The target was a bacterial nucleotidyl transferase of the AbiEii/AbiGii toxin family.

Target sequence: MYVFQGVLLSEELDVLKLVAQILDEQEISYMITGSIAANYYTIPRMTRDIDVIVELHSDVIDNTYTAFKSEFYIDRQMISEAIAKQSSFNIIHNKTLVKVDFIVKKDSEYRREEFGRRKRVEIDEASINITAPEDLIISKLYWAKDSHSEMQLRDVKNLSEDLCNINRPYLEKWVKKLGLEKIYEEALK

Starting nanobody: EVQLVESGGGVVQPGGSLRLSCAASGFTFGVIGSYWYRQAAGIERELIAMIGIFGYIDYVDSVKGRFTISRDNSENTMYLQMNSLRAEDTGLYYCAKRFRLSPDEPVRIWGQGTLVTVSS

Modelled complex:
């Protein structure tokens, strides 16, 4: 338990737990993704960013703003624009400068499936919703397909090597449907 | 220099139990993941259980519910409790650990293996 603190900065873990607590209290559906999710499953690496997929609607903008404003820099208009465009906005934890990227969930077949597969896990005594490992692989491949980001491809390789119960039919189905076969082969080299 | 030594293998009847141990010698600071693999004759080595740095535990379906991975950080020892053993579980069992020896890429270190034979 204590060996884990030396690899993940305690500031990011504390901010993650605070964000998850606020989202749960506001009954906002969410899941953690990106590098923090990869750190949960496989080889941790330092990151300052927390990536969260959220279901947000315009009727909760004021509640969301109010819930975060005391400890975070948050811009109400950015939330409104992100909901309208199904895009993203960020908030910044005032004391630590840890950035949290909120990604407004898009309504597509894959994105509904991905979100429905999220897992409730315990991290350092906090209960947190996190993306499933197959969907994390797909997410990193999707972002890497045009950029060929070495970091994203390395995360995919580590996830593939370190996990023993990957649902391969599900993963292969969506890799094919989303046109990710080539970048997936590159990640595994 | 870090070395991993497995122990606890042996001959056991179907339905029996064994507890495998994996002791690390040398520096063990920076362990970021611990793994059990198994290799049956003529087959490629299979990852069967893992425990990650944040306590994420995973098993292949064929051992889930029968095998339990655990670790003891004070002794740098990892365990695999194997219950309800079957003939199909016969094989050479390897432990592996990943260490962060450099800032950028962790190294995987393997044990020599311990033989488990499940037969009547």
């Amino acid at each position: 338990m204590y060996v884990f603190q030396g690899v993940l900065l305690s500031e990011e873990l504390d901010v993650l737990k605070l964000v998850a607590q606020i989202l749960d209290e506001q009954e906002i559906s969410y899941m953690i993704t990106g590098s923090i999710a990869a750190n949960y499953y496989t080889i941790p690496r330092m990151t300052r960013d927390i990536d969260v997929i959220v279901e947000l609607h315009s009727d909760v903008i004021d509640n969301t703003y109010t819930a975060f404003k005391s400890e975070f820099y948050i811009d109400r208009q950015m939330i409104s624009e992100a909901i309208a465009k199904q895009s993203s906005f960020n908030i910044i934890h005032n004391k630590t400068l840890v950035k949290v990227d909120f990604i407004v969930k898009k309504d597509s077949e894959y994105r509904r499936e991905e979100f429905g597969r999220r897992k409730r896990v315990e991290i350092d005594e906090a209960s947190i919703n996190i993306t499933a490992p197959e969907d994390l692989i797909i997410s990193k491949l999707y972002w890497a397909k045009d950029s060929h980001s070495e970091m994203q491809l390395r995360d995919v390789k580590n996830l593939s090597e370190d996990l023993c119960n990957i649902n391969r039919p599900y993963l292969e189905k969506w890799v094919k449907k989303l046109g990710l076969e080539k970048i997936y082969e590159e990640a595994l080299k | 220099e870090v070395q991993l030594v497995e122990s606890g293998g042996g001959v056991v009847q179907p339905g029996g139990s064994l507890r495998l141990s994996c002791a690390a010698s040398g520096f063990t600071f920076g362990v970021i993941g611990s793994y059990w693999y198994r290799q049956a004759a003529g087959i490629e080595r299979e990852l069967i259980a893992m425990i990650g740095i944040f306590g994420y535990i995973d098993y292949v379906d064929s051992v889930k519910g029968r095998f339990t991975i655990s670790r003891d950080n004070s002794e740098n020892t990892m365990y695999l409790q194997m219950n309800s053993l079957r003939a199909e579980d016969t094989g050479l069992y390897y432990c592996a650990k990943r260490f962060r020896l450099s800032p950028d890429e962790p190294v995987r270190i393997w044990g020599q293996g311990t033989l488990v034979t499940v037969s009547s």

Every structure here was predicted, and every statement about binding was computed from those models rather than measured.

The first mutant changed Y to A at position 56 of the nanobody, counting sequentially along the chain. This CDR2 tyrosine rested against the target's Y40, Y41 and L163. Predicted binding was weaker, and the starting design remained the parent sequence. The mutant could not be placed reliably on the target, which suggested that removing the ring, with nothing to compensate, left this patch poorly covered.

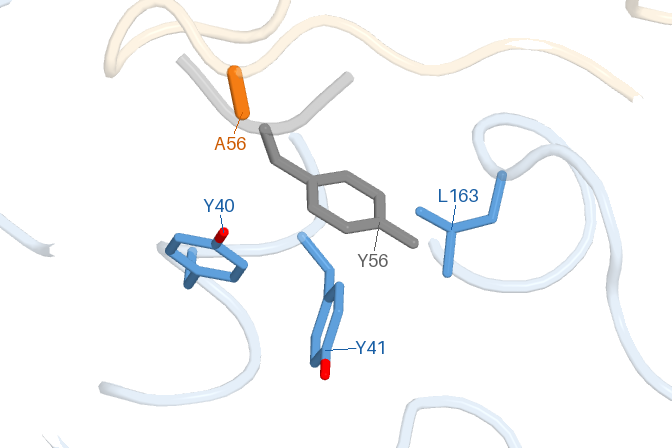
Y to A at position 56, with the old side chain in gray, the new one in orange and target residues Y40, Y41 and L163 in blue. These views use one predicted model apiece and draw its polar contacts as dashes; a bond that most other predictions lack is treated as absent in the text.

Nearby in CDR2 came D to N at position 58. The aspartate lay against the target's C164 and hydrogen-bonded to the backbone of its N165. Computed binding went down. No convincing complex emerged, so one can only infer that, in this parent sequence, a neutral amide held the target backbone less securely than a carboxylate.

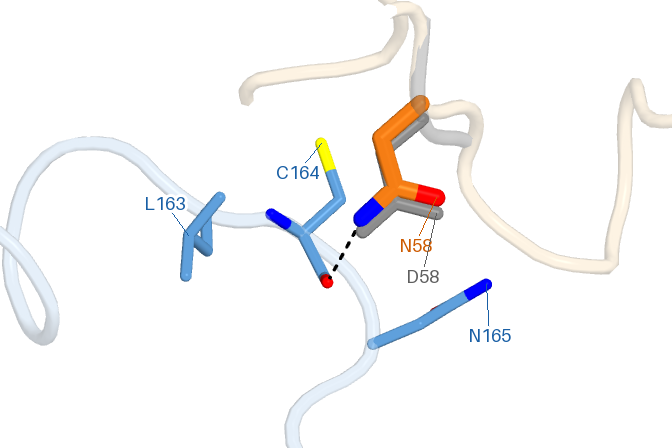
D to N at position 58, beside target residues L163, C164 and N165.

Another mutant made the substitution Y to V at position 56, again replacing the ring that met the target's Y40, Y41 and L163. It scored below the parent sequence, and its binding mode was uncertain. Valine is hydrophobic, but it was probably too short to stand in for tyrosine unaided.

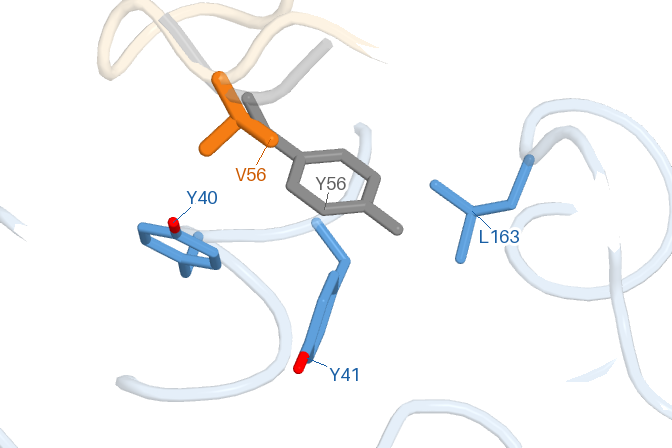
Y to V at position 56, facing target residues Y40, Y41 and L163.

Four substitutions then came together: I to L at position 53, Y to A at 56, D to N at 58 and R to W at 100. Besides the contacts of Y56 and D58, these involved CDR2's I53, which touched the target's F4 and P44, and CDR3's R100, which hydrogen-bonded to the backbone of that proline. The combination underperformed in silico and gave no dependable pose. Two of its substitutions had already lowered predicted binding alone, so little could be learned about L53 or W100.

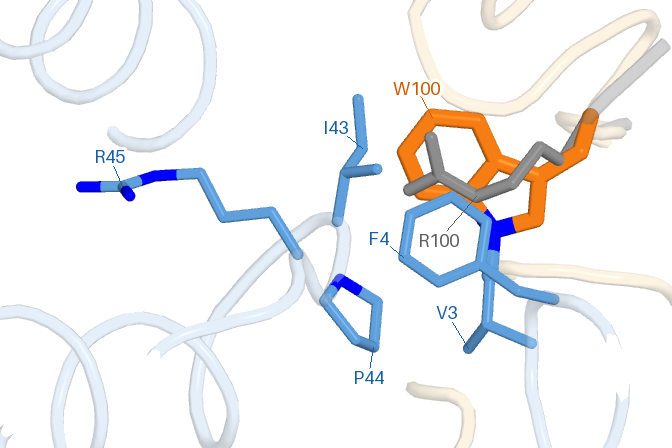
R to W at position 100, near target residues F4, I43, P44 and R45.

The next mutant combined Y to F at position 35, I to M at 53, D to T at 58 and Y to A at 59. CDR1's Y35 touched and hydrogen-bonded to the target's D162, I53 and D58 made the contacts described above, and Y59 only grazed the target's C164 and N165. This set was expected to reduce affinity. Its placement was unresolved. Phenylalanine lacks the hydroxyl that bonded to D162, a plausible cost, though any of the four could have contributed.

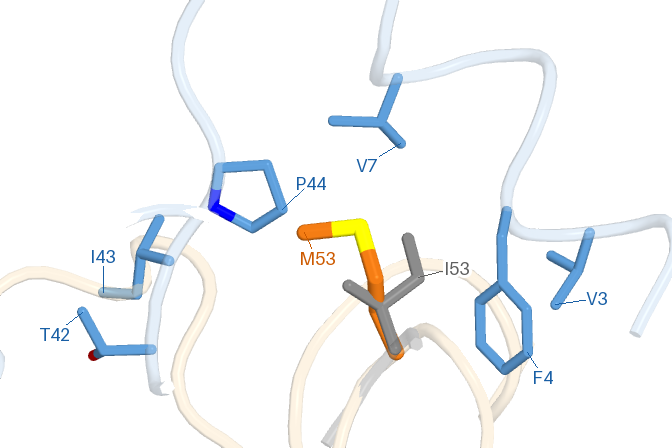
I to M at position 53, overlaid on the parent's pose among target residues F4, T42, I43 and P44.

In CDR1, G to I at position 33 replaced a residue that had no lasting contact with the target. Computed binding went up, and this mutant became the parent sequence. The isoleucine reached the target's T42, I43 and D162, and its branched hydrocarbon likely filled space that glycine had left empty.

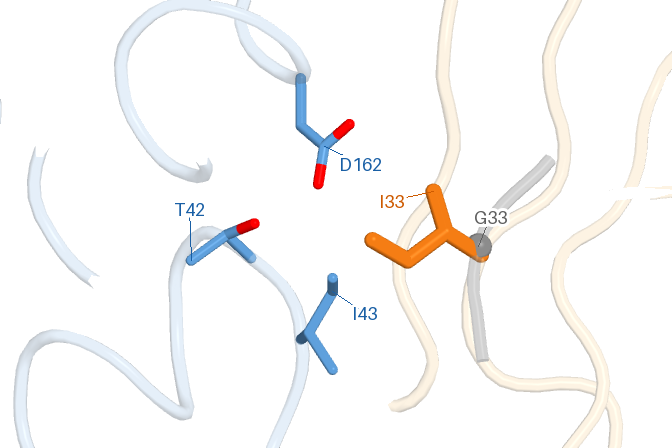
G to I at position 33, with target residues T42, I43 and D162.

Onto that background went T to Y at position 28, G to M at 30, I to H at 33 and Y to Q at 56. In CDR1, T28 and G30 had only brushed the target's M1 and V3, respectively, while I33 and Y56 covered their neighboring patches. The mutant scored below the parent sequence.

Neither Y28 nor M30 held a contact. H33 touched the target's T42 and D162 and Q56 its Y40, with hydrogen bonds to the T42 and Y40 backbones. The nanobody also shifted: its D58 and D61 lost their hydrogen bonds to the target's C164–N165 segment, although its Y59 backbone gained one. The new polar contacts apparently did not repay the lost packing and bonds.

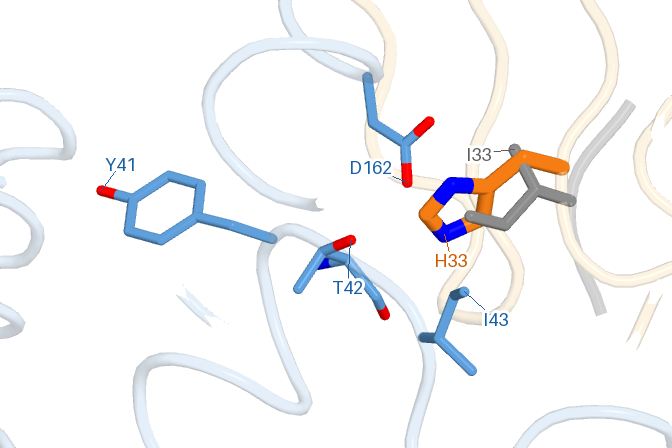
I to H at position 33, with target residues Y41, T42, I43 and D162.

P to E at position 103 altered a CDR3 residue with no persistent partner on the target. Predicted binding was essentially unchanged, and the substitution was not kept. The nanobody's R98 gained a hydrogen bond to the target's N158, but the glutamate itself made no stable contact, which probably explains the indifference.

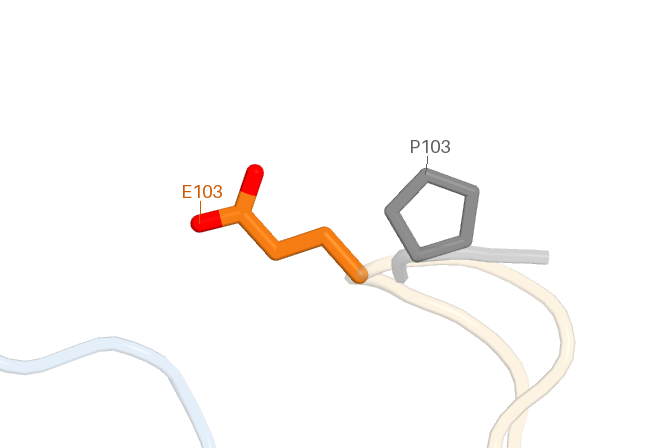
P to E at position 103, with no target residue close enough to draw.

Next came T to E at position 28, I to G at 33, I to Q at 53 and R to N at 108. T28 skimmed the target's M1, I33 sat against its T42, I43 and D162, I53 touched its P44, and CDR3's R108 formed a salt bridge with its D162. Computed binding went down sharply, and no trustworthy pose remained. Undoing the isoleucine at 33 likely contributed, perhaps compounded by losing another hydrophobic side chain and a charge pair.

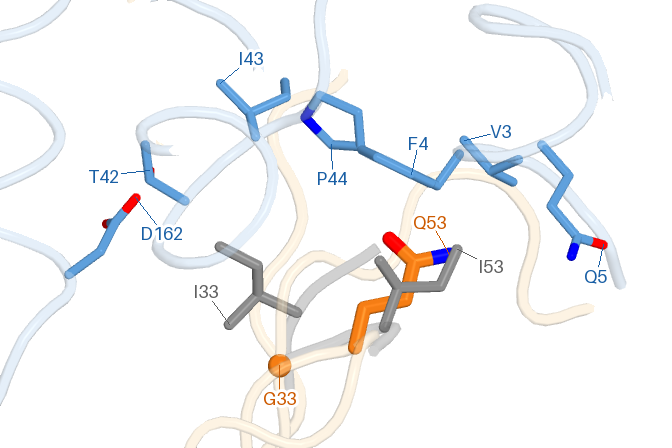
I to Q at position 53 and I to G at 33, near target residues F4, T42, I43, P44 and D162.

F to G at position 29 removed a CDR1 ring that leaned on the target's M1. The mutant scored about level with the parent sequence, which stayed in place. Glycine lost the contact, implying that this touch at the tip of the target chain was worth little.

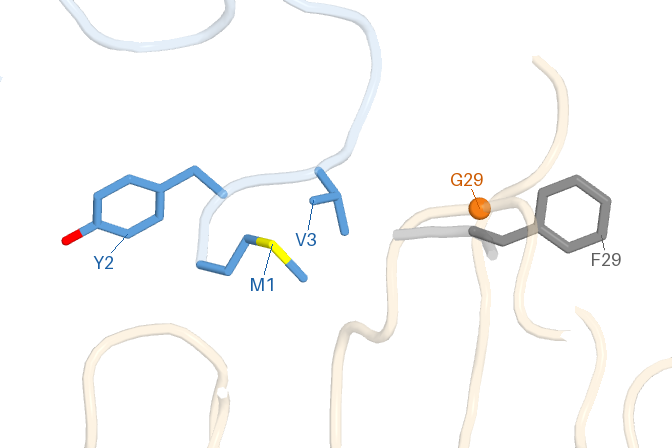
F to G at position 29, beside target residues M1, Y2 and V3.

D to N at position 58 was then tried with I33 present. Here the aspartate touched the target's C164 and hydrogen-bonded to the backbones of C164 and N165. Computed binding held steady, and D58 was retained. Asparagine preserved both bonds and also touched the target's L163, while the nanobody's R98 bonded to the target's N158. The same substitution had been unfavorable earlier, so the packing added by I33 may have made the interface more forgiving.

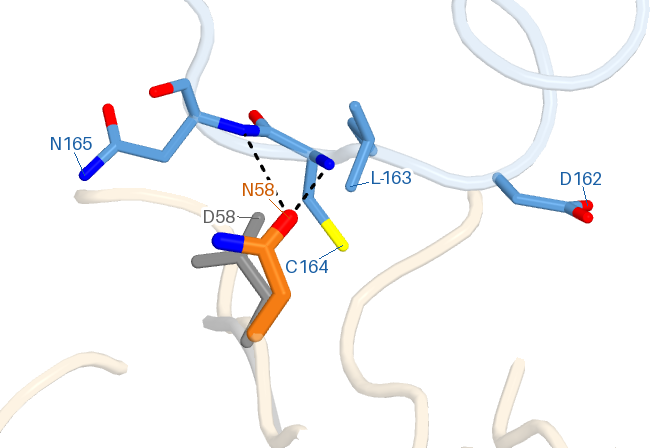
D to N at position 58, alongside target residues D162 through N165.

In CDR3, P to D at position 106 replaced a proline lying against the target's I43. This mutant outperformed the parent sequence in silico and took its place. The aspartate still touched I43. Elsewhere, the nanobody's R98 gained the hydrogen bond to the target's N158, and its I33 lost contact with the target's D162. That bond had also appeared in two neutral mutants, so the contacts did not clearly explain the gain.

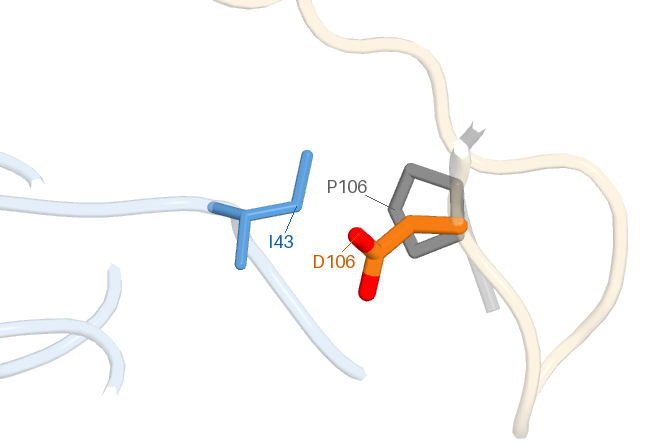
P to D at position 106, next to target residue I43.

A further mutant carried F to I at position 29, F to L at 54, Y to I at 56 and D to K at 106. F29 now had no regular partner, but CDR2's F54 met the target's N39 and Y40, Y56 covered its Y40, Y41 and L163, and D106 touched its I43. Predicted binding was much weaker. The complex was too uncertain to inspect, though losing both rings around Y40 and reversing the charge at 106 were each plausible causes.

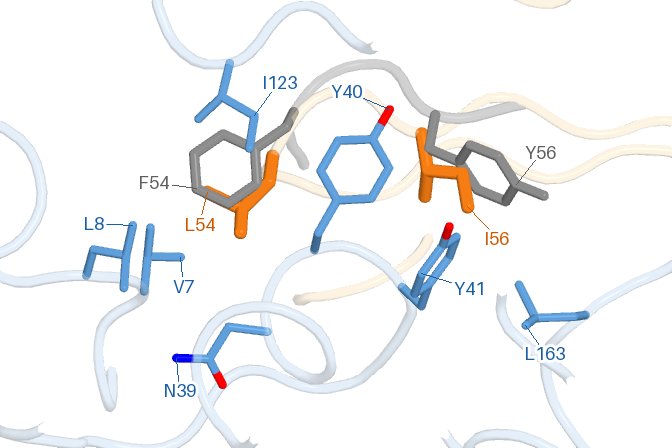
F to L at position 54 and Y to I at 56, near target residues N39, Y40, Y41 and L163.

Another combination brought G to P at position 30, G to T at 52, Y to A at 56 and R to K at 108. G30 hardly reached the target's Y2, and CDR2's G52 had no consistent contact. Y56 lay on the target's Y40, Y41 and L163, and R108 paired with its D162. Predicted binding was much stronger, and all four substitutions entered the parent sequence.

The nanobody settled into a shifted pose. P30 met the target's F4, T52 hydrogen-bonded to its Y40 backbone and pressed against Y41, and A56 still touched both tyrosines. The nanobody's M50 gained contacts with the target's D162 and L163, and D58 also reached L163. Both salt bridges to D162, from positions 98 and 108, disappeared. Alanine at 56 had been unfavorable alone, so adding a side chain at 52 while trimming 56 may have allowed a snugger fit, though no single substitution could be credited.

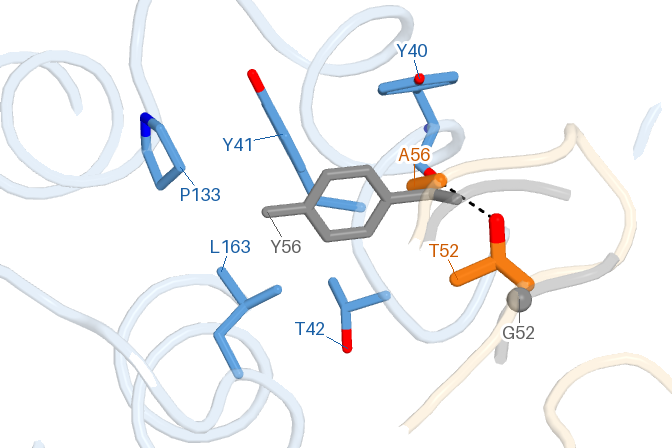
Y to A at position 56 and G to T at 52, with target residues Y40, Y41, T42 and L163.

T to W at position 52 replaced the threonine that engaged the target's Y40 backbone and Y41. The mutant scored far below the parent sequence. It found no well-defined pose, probably because the bulky indole could not fit where threonine had sat.

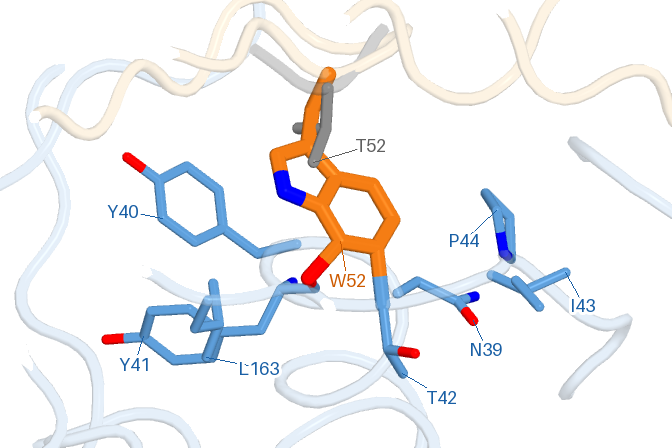
T to W at position 52, among target residues N39 through P44 and L163.

T to N at position 52 exchanged the same threonine for another small polar residue. This was expected to reduce affinity substantially. Asparagine kept the hydrogen bond to the target's Y40 backbone but not the packing against Y41. The pose moved, separating the nanobody's M50 from the target's D162 and L163, and its A56 from Y41. The hydrogen bond alone thus seemed insufficient without threonine's compact, branched shape.

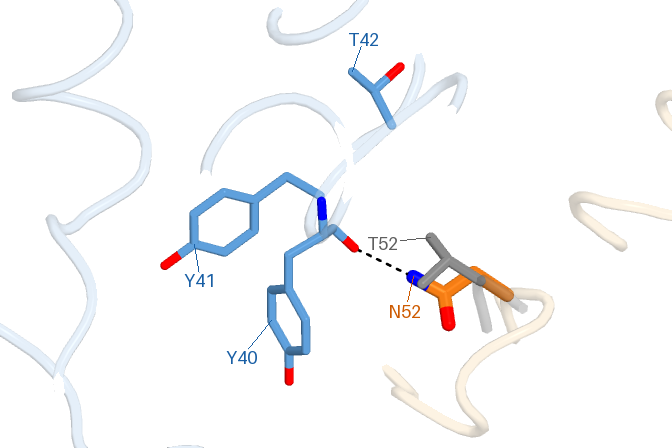
T to N at position 52, beside target residues Y40, Y41 and T42.

The best design overall carried P30, I33, T52, A56, D106 and K108. It scored far above the starting nanobody, and its interface was predicted with confidence.

Final sequence: EVQLVESGGGVVQPGGSLRLSCAASGFTFPVIISYWYRQAAGIERELIAMITIFGAIDYVDSVKGRFTISRDNSENTMYLQMNSLRAEDTGLYYCAKRFRLSPDEDVKIWGQGTLVTVSS

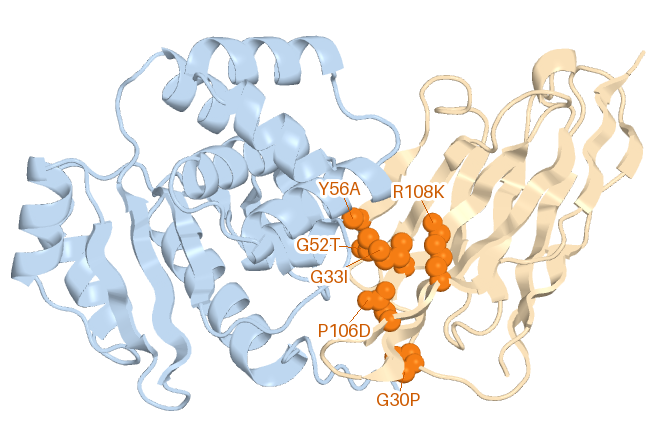
The final complex, with the target in pale blue, the nanobody in pale orange and side chains that differ from the start as orange spheres.

Against this target, the predictions favored close packing on two stretches, N39 to P44 and D162 to N165, supported by hydrogen bonds to their backbones. The clearest preferences in the nanobody were a hydrophobic isoleucine at 33, against the target's T42 and I43, and a compact threonine at 52, against its Y40 and Y41. That threonine was favored in the company of P30, A56 and K108. Aspartate was preferred to proline at 106, for unclear reasons.

Around these, the modelled interface used the nanobody's F54 on the target's L9, N39 and Y40, and its hydrophobic L47 and M50 along D162 to C164. Polar side chains supplied hydrogen bonds: Y35 to the target's D162, D58 to its C164 and N165 backbones, D61 to its N165 and R100 to its P44 backbone. Most of these were never varied alone.

The predictions disfavored tryptophan or asparagine at 52, glycine at 33 and shrinking Y56 in isolation, while asparagine at 58 depended on context. The substitutions made singly at 29 and 103 mattered little, and the starting salt bridges appeared dispensable in the final pose.